# Interface mutations in a nanobody designed against the coatomer beta subunit

The target is the coatomer beta subunit of flowering plants (Mesangiospermae), and the sequence used may represent a single domain. The site is largely helical and combines a hydrophobic patch with polar and basic residues.

Target sequence: MASSSSGTPIPAPEAVQVLVSSLVDESPLVRDASMASLKDVATLNPLLVLDRCSAVARGGRRRFGNMAGVFQVMSFGVGALDKKDVDPSFMVKLAKLATAEMISSKGLNADWQRAAAWLLVSIGSHLPDLMMEEIFLHL

Starting nanobody (VHH): QVQLQESGGGLVQAGGSLRLSCAVSGITVSRAAMYWYRQAPGKQRELVAIILTEAFKDYADSAKGRFTISRDNTKNTVYLQMDNLKPEDTAVYYCNAGVFGDEYWGQGTQVTVSS

Co-folded model of the target and the binder:
Amino acid sequence: MASSSSGTPIPAPEAVQVLVSSLVDESPLVRDASMASLKDVATLNPLLVLDRCSAVARGGRRRFGNMAGVFQVMSFGVGALDKKDVDPSFMVKLAKLATAEMISSKGLNADWQRAAAWLLVSIGSHLPDLMMEEIFLHL
Amino acid sequence: QVQLQESGGGLVQAGGSLRLSCAVSGITVSRAAMYWYRQAPGKQRELVAIILTEAFKDYADSAKGRFTISRDNTKNTVYLQMDNLKPEDTAVYYCNAGVFGDEYWGQGTQVTVSS
Repeated sequence: MASSSSGTPIPAPEAVQVLVSSLVDESPLVRDASMASLKDVATLNPLLVLDRCSAVARGGRRRFGNMAGVFQVMSFGVGALDKKDVDPSFMVKLAKLATAEMISSKGLNADWQRAAAWLLVSIGSHLPDLMMEEIFLHL
Repeated sequence: QVQLQESGGGLVQAGGSLRLSCAVSGITVSRAAMYWYRQAPGKQRELVAIILTEAFKDYADSAKGRFTISRDNTKNTVYLQMDNLKPEDTAVYYCNAGVFGDEYWGQGTQVTVSS
């Protein structure tokens, strides 16, 4: 028995998830390749990439590894959004991820705190009032 | 093509002041996270200052109270005003920008503080 799926090819969320998980691989070559691939996917479907990255960022603090690549891809993905796709409530969720990461250490030397700052600035390119509010309230 | 070009370095006596400039082209400084780093010989590159907006500036402990980061959006330029310089501040100073997931570095400018 065969069932047909919808005819429109969509980048598979599972494949995007594998790429996102590879952003924290121990191999710099794997990390760099994953970053390049995710930027290519985000050019075509930034919302899918943002969804997968944000899920990892919400859950990933307790695991291990450097989350800098995840925030860097999110910063790229926000930059790739068309204005029609900028959902303010989703942008609030991303901004809170960014400010939470920036607060977690007093230093700004860690790569992922820098990448989180990049995400916040990218959000501000679409919604400058949101960026300013997050700075005033949390930073 | 994004370019960051530092200037304003040189030799200065301890207690003196210098202002570094980072002229930026290819991106807009008001839409980037802008940083100053420095690297002394044999040491790792270290963060000196960050500006995200006029409302958010931060400094390494070694720079607080002596250094001021600022920007001029009309000239697309970022500055580092360095006061009360010490021999420990001797380093190559680098401008750095982060925008939309990409990172850019300048070539650096040498600051030498003599006693």

All structures and outcomes here come from computational prediction, and none is an experimental measurement. Residues are numbered sequentially along each chain, not by an antibody scheme.

In the starting design, binder Tyr35, Tyr37, Asn96 and Glu103 surround target Arg114, with Tyr35 and Glu103 also touching target Trp118. The CDR2 loop covers hydrophobic target residues including Val121, Met132 and Ile135, while CDR3 reaches target Lys39, Gln72 and Ser75. Every mutation is made in the binder, and each mutant is compared with the parent, the best design up to that point.

## 1. Asp102 to Asn

Changing Asp102 to Asn in CDR3 increases predicted affinity, and the mutant becomes the parent. The aspartate forms a salt bridge with target Lys39, whereas the neutral amide only grazes target Lys39 and Phe76. Binder Ala33 and Val99 gain contact with target Val121, and Phe100 gains a backbone hydrogen bond to target Ser75, although Thr53 leaves target Met131. These adjustments may outweigh the lost charge pair.

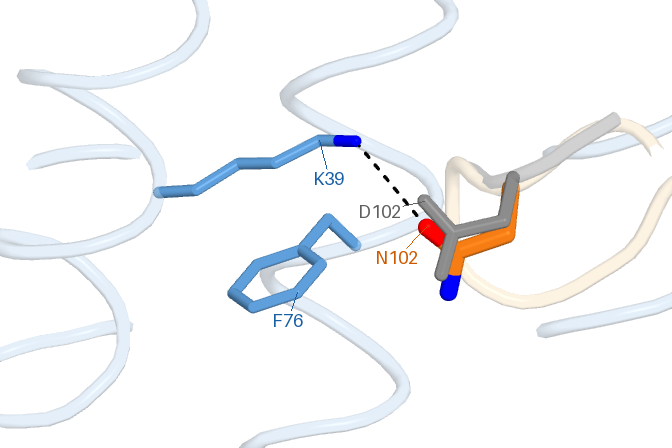
Asp102 to Asn beside target Lys39 and Phe76, with the old side chain gray, the new one orange and target residues blue. Only one of the repeated predictions is pictured each time, with dashes for its possible hydrogen bonds; the discussion ignores those that don't recur across predictions.

## 2. Leu52 to Val and Gly98 to Met

With Leu52 to Val in CDR2 and Gly98 to Met in CDR3, the mutant ranks far worse. In the parent, Leu52 rests on target Ala117, and Gly98 lightly touches target Trp118 and Val121. No reliable complex is predicted for the mutant. Valine may fall short or methionine may crowd the interface, but the effects cannot be separated.

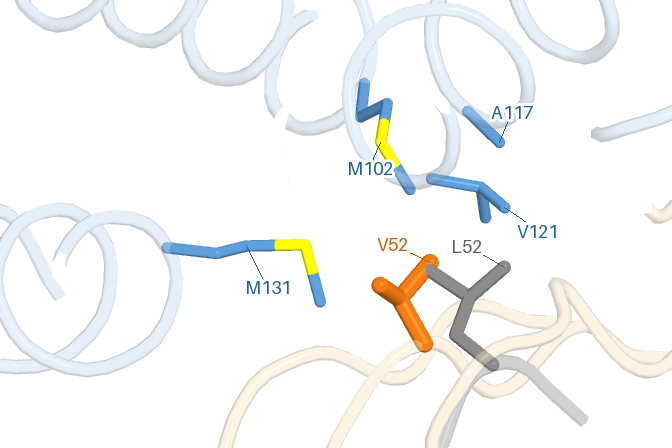
Leu52 to Val with target Met102, Ala117, Val121 and Met131.

## 3. Gly98 to Leu and Gly101 to Thr

Combining Gly98 to Leu and Gly101 to Thr in CDR3 gives a far poorer predicted binder. Gly98 lies at the edge of target Trp118 and Val121, while Gly101 makes backbone hydrogen bonds with target Lys39, Gln72 and Ser75. The mutant cannot be placed with confidence, perhaps because the loop needs the small size or flexibility of one or both glycines.

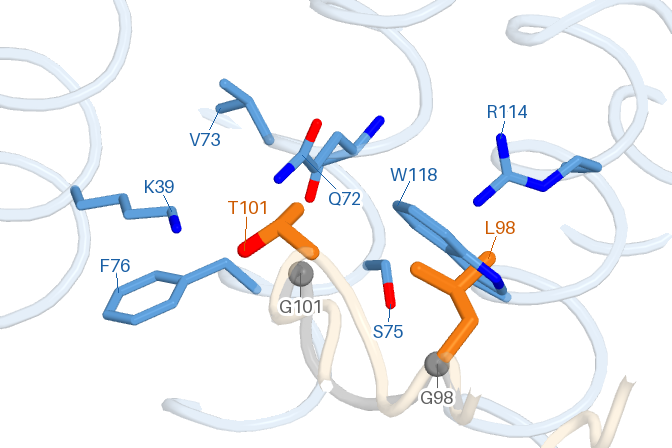
Gly98 to Leu and Gly101 to Thr, overlaid on the parent's pose near target Lys39, Gln72, Ser75 and Trp118.

## 4. Arg31 to Tyr and Ala32 to Glu

Predicted affinity decreases sharply with Arg31 to Tyr and Ala32 to Glu in CDR1. Both original residues only brush target Val121, yet the mutant has no dependable binding orientation. Such light contacts do not explain the loss.

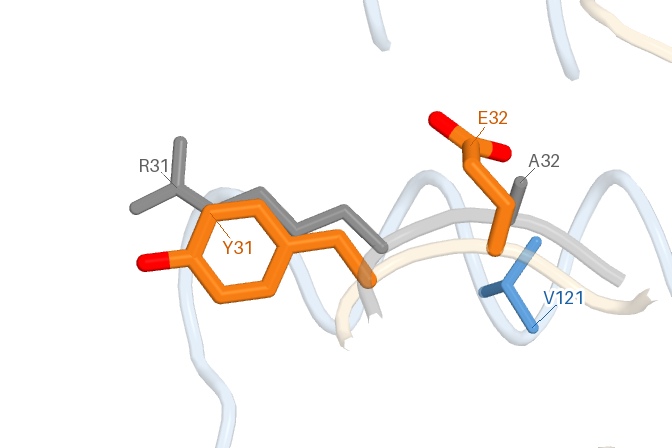
Arg31 to Tyr and Ala32 to Glu, overlaid on the parent's pose beside target Val121.

## 5. Phe100 to Leu

The CDR3 mutant Phe100 to Leu ranks far worse. Phenylalanine lies against target Gly79, Ser122 and Ser125, with backbone hydrogen bonds to target Ser75 and Ser122. With leucine, the arrangement of the complex is uncertain. Hydrophobicity alone seems insufficient here, and a branched aliphatic group may fit these small residues less well than a flat one.

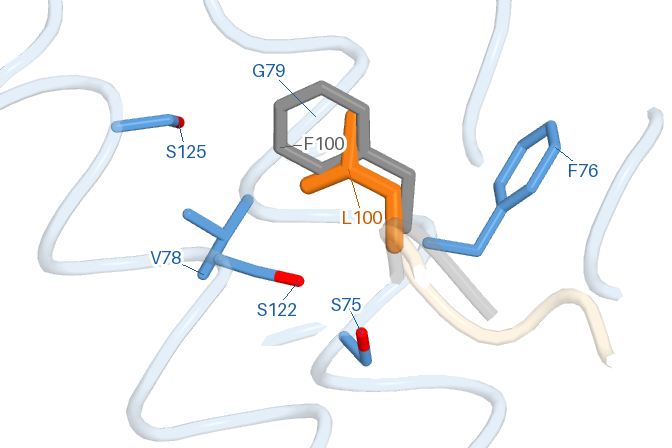
Phe100 to Leu, overlaid on the parent's pose near target Ser75, Gly79, Ser122 and Ser125.

## 6. Ala33 to Asp

Ala33 to Asp in CDR1 yields a poorer predicted binder. Alanine sits against target Val121, but the mutant docks differently, with the aspartate forming a salt bridge to target Arg52 close to the like charge of target Asp51. The cost of burying a carboxylate against valine may disfavor the original orientation.

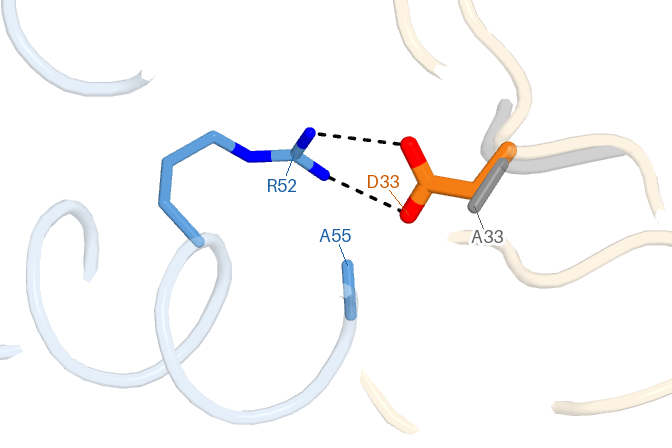
Ala33 to Asp near target Arg52 and Ala55, with the parent overlaid on the mutant's pose.

## 7. Ala33 to Pro and Ile50 to Ala

Together, Ala33 to Pro in CDR1 and Ile50 to Ala in CDR2 greatly decrease predicted affinity. Ala33 touches target Val121 in the parent, where Ile50 has no consistent target partner. No convincing complex emerges for the mutant. Proline may distort CDR1, or the smaller residue at position 50 may leave CDR2 less supported.

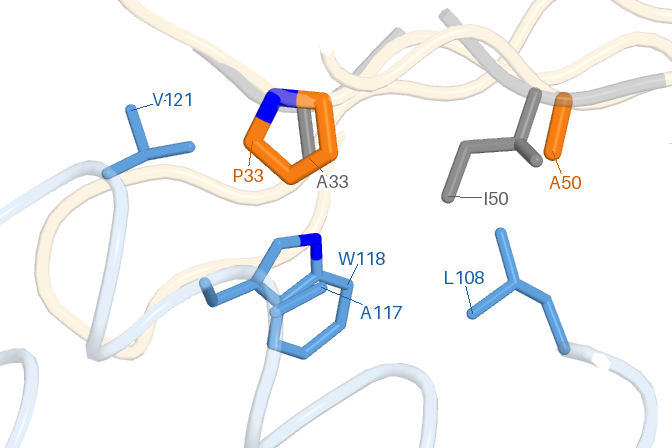
Ala33 to Pro and Ile50 to Ala with target Leu108, Ala117, Trp118 and Val121.

## 8. Ala55 to Leu

Ala55 to Leu in CDR2 gives a better predicted binder and is carried forward. Alanine makes no persistent contact, whereas leucine reaches target Met132. The longer nonpolar side chain probably extends coverage of the hydrophobic patch.

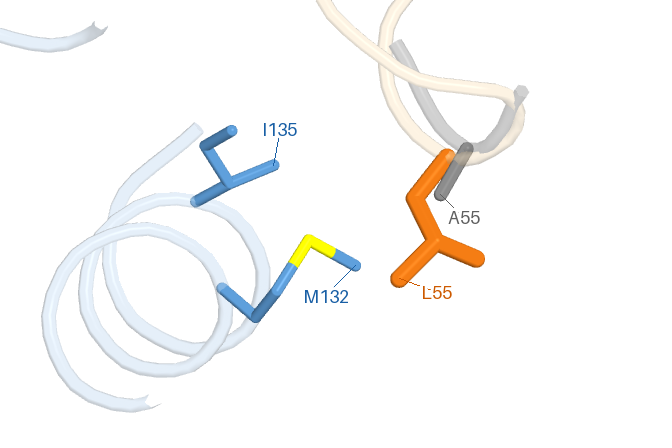
Ala55 to Leu with target Met132 and Ile135.

## 9. Thr53 to Leu

With Thr53 to Leu in CDR2, the design ranks far worse. Threonine already contacts target Met132, and the leucine mutant lacks a reliable placement. A larger side chain at this occupied spot may shift the loop, even though the nonpolar chemistry matches the surface.

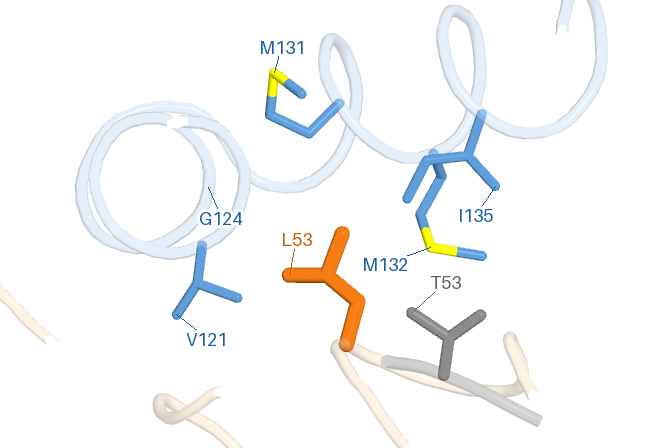
Thr53 to Leu with target Val121, Gly124, Met131, Met132 and Ile135.

## 10. Phe100 to Asn

Predicted affinity decreases on changing Phe100 to Asn, and the parent is retained. Asparagine keeps the contact with target Gly79 and the backbone hydrogen bond to target Ser122, and adds a side-chain bond to that serine. It loses target Ser75 and Ser125. Elsewhere, binder Leu47 and Asp58 meet target Leu108, while binder Ala33 and Val99 leave target Val121. The new bond may only partly repay the lost ring packing.

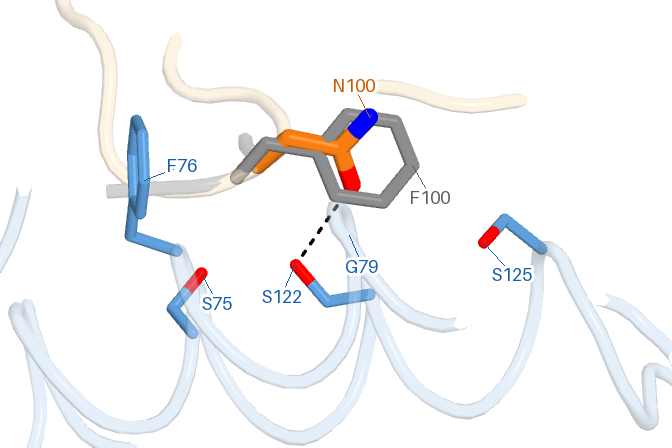
Phe100 to Asn with target Ser75, Phe76, Gly79, Ser122 and Ser125.

## 11. Arg31 to Lys and Phe100 to Asn

The mutant combining Arg31 to Lys with Phe100 to Asn ranks better and becomes the parent. Lysine, like arginine, only skims target Val121, while Asn100 touches target Gly79 and hydrogen-bonds to target Ser122. Binder Thr53 gains target Met131 and Ile135, and binder Asn102 gains a hydrogen bond to target Lys39. Binder Ala33 and Val99 again leave target Val121.

Only position 31 distinguishes this mutant from the previous one, so lysine helps when Asn100 is present, possibly by letting the loops settle differently. Its effect alone is untested.

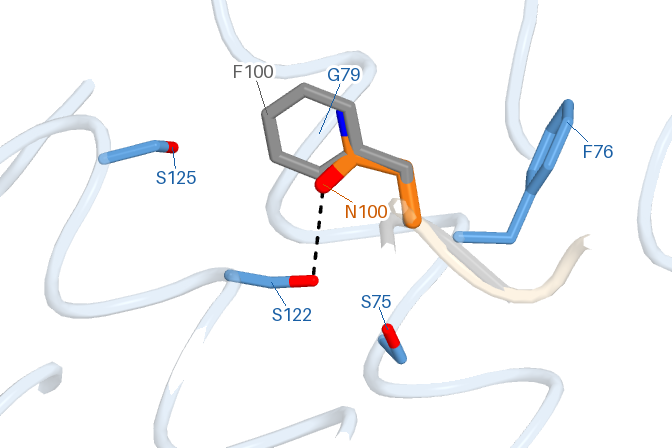
Phe100 to Asn in the double mutant, with target Ser75, Phe76, Gly79, Ser122 and Ser125.

## 12. Gly101 to Arg

Gly101 to Arg produces a far poorer predicted binder. Glycine makes backbone hydrogen bonds to target Lys39, Gln72 and Ser75, whereas the mutant has no well-defined docking position. This close approach probably leaves little room for a side chain.

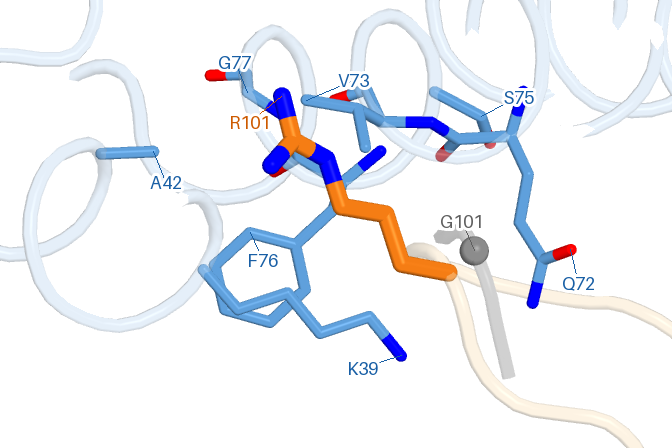
Gly101 to Arg, overlaid on the parent's pose near target Lys39, Ala42, Gln72 and Ser75.

## 13. Val99 to Tyr

Predicted affinity increases with Val99 to Tyr in CDR3, and the mutation is kept. Neither the parent's valine nor the new tyrosine touches the target consistently, so direct contacts do not account for the gain.

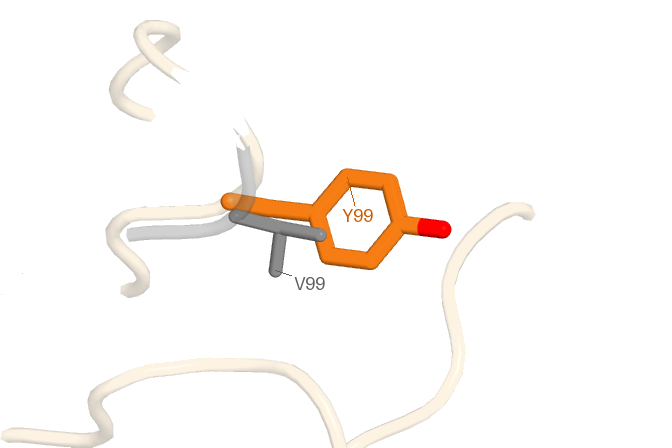
Val99 to Tyr, with no target residue near enough to be drawn.

## 14. Glu103 to Val

Changing Glu103 to Val in CDR3 greatly decreases predicted affinity. Glutamate forms a salt bridge with target Arg114 and lies against target Trp118, while the mutant yields no trustworthy complex. Valine has neither the charge nor the reach of glutamate, and both may matter.

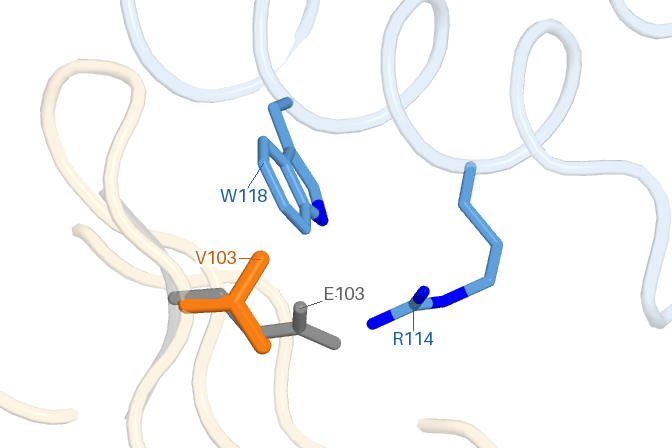
Glu103 to Val, overlaid on the parent's pose beside target Arg114 and Trp118.

## 15. Gly101 to Arg

Gly101 to Arg, now made in the parent carrying Tyr99, again ranks far worse. The parent's backbone bonds to target Lys39, Gln72 and Ser75 give way to an uncertain placement. The nearby tyrosine apparently does not relieve the constraint on this position.

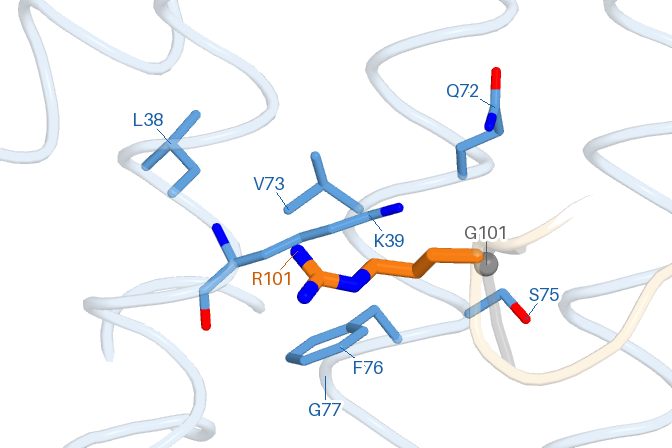
Gly101 to Arg, overlaid on the parent's pose near target Leu38, Lys39, Gln72 and Ser75.

## 16. Tyr35 to Phe and Thr53 to Leu

Pairing Tyr35 to Phe in CDR1 with Thr53 to Leu gives a much poorer predicted binder. Lacking the hydroxyl, Phe35 loses the hydrogen bond and packing with target Trp118, though it keeps target Arg114 and gains target Leu108. Leu53 retains target Met131 and Met132 but trades target Ile135 for Val121, and binder Leu55 reaches target Phe136.

Hydrogen bonds from binder Asn96 to target Arg114 and binder Asn100 to target Ser122 disappear, as does packing of binder Lys31 against target Ser125. Thr53 to Leu alone is damaging in an earlier parent, so the cost of removing the tyrosine hydroxyl is unresolved.

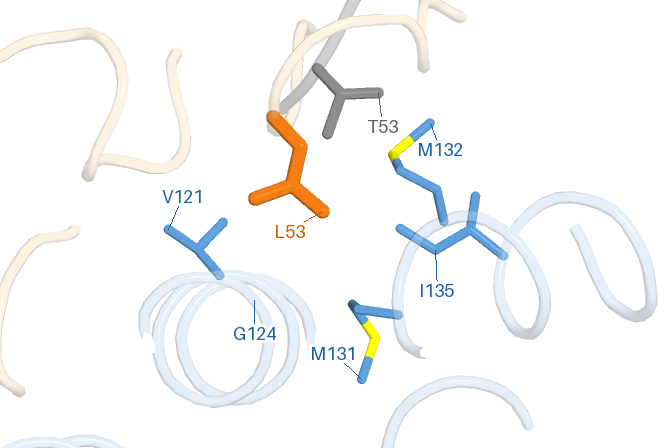
Thr53 to Leu in the double mutant, with target Val121, Gly124, Met131, Met132 and Ile135.

## 17. Gly101 to Asp

The Gly101 to Asp mutant ranks far worse. Glycine bonds through the backbone to target Lys39, Gln72 and Ser75, and although aspartate could in principle pair with that lysine, no reliable complex is predicted. Both charges fare badly here, suggesting a restriction on size or backbone geometry.

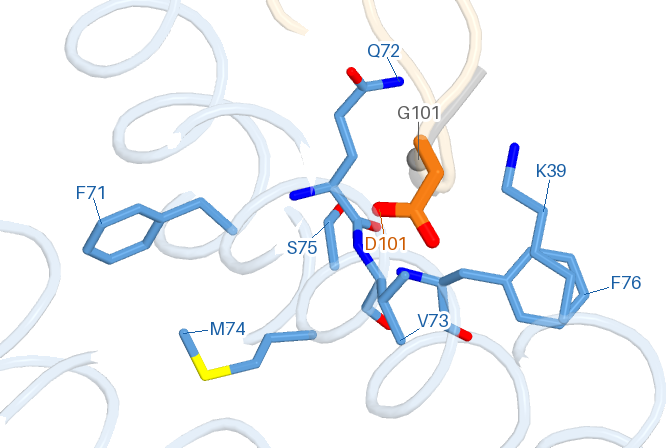
Gly101 to Asp, overlaid on the parent's pose near target Lys39, Gln72, Ser75 and Phe76.

## 18. Leu55 to Thr and Phe56 to Leu

With Leu55 to Thr and Phe56 to Leu in CDR2, predicted affinity decreases steeply. Threonine scarcely reaches target Met132, against which Leu55 sits. Leu56 keeps target Ile135 and Leu139 but loses the ring's contact with target Met102. Reduced hydrophobic coverage is a plausible cause, and either mutation may contribute.

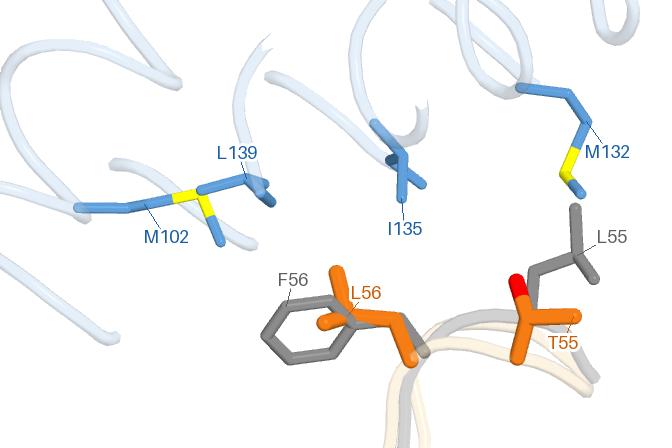
Leu55 to Thr and Phe56 to Leu with target Met102, Met132, Ile135 and Leu139.

## Final design and target preferences

Mutant 13 is the best design overall. It ranks far better than the start, has a confidently predicted interface, and carries Arg31 to Lys, Ala55 to Leu, Val99 to Tyr, Phe100 to Asn and Asp102 to Asn.

Final sequence: QVQLQESGGGLVQAGGSLRLSCAVSGITVSKAAMYWYRQAPGKQRELVAIILTELFKDYADSAKGRFTISRDNTKNTVYLQMDNLKPEDTAVYYCNAGYNGNEYWGQGTQVTVSS

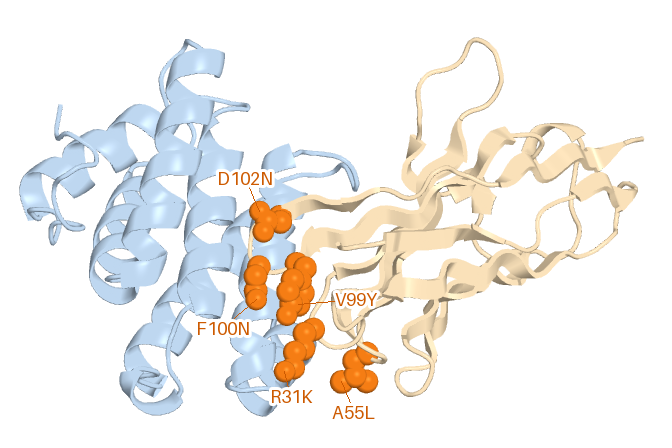
The final complex, with the target pale blue, the binder pale orange and side chains that differ from the start as orange spheres.

The predictions favor a binder that engages three regions. On the hydrophobic patch, binder Leu52 covers target Ala117 and Val121, a compact Thr53 fits against target Met131, Met132 and Ile135, and the large nonpolar Leu55 and Phe56 together span target Met102, Met132, Ile135 and Leu139. Around target Arg114 and Trp118, the acidic binder Glu103 is favored, accompanied by hydrogen bonds from binder Tyr35, Tyr37 and Asn96. Near target Lys39, Gln72 and Ser75, the preference is for glycine at binder position 101 and a neutral amide at 102.

Binder Asn100 supplies a hydrogen bond to target Ser122 but ranks above phenylalanine only when introduced with Lys31, and Tyr99 helps without a consistent contact. The predictions disfavor side chains at binder position 101, leucine at 53 or 100, aspartate at 33, valine at 103, and shortening 55 and 56 together. Bulky residues at 98 also appear risky, although they are tested only alongside other mutations.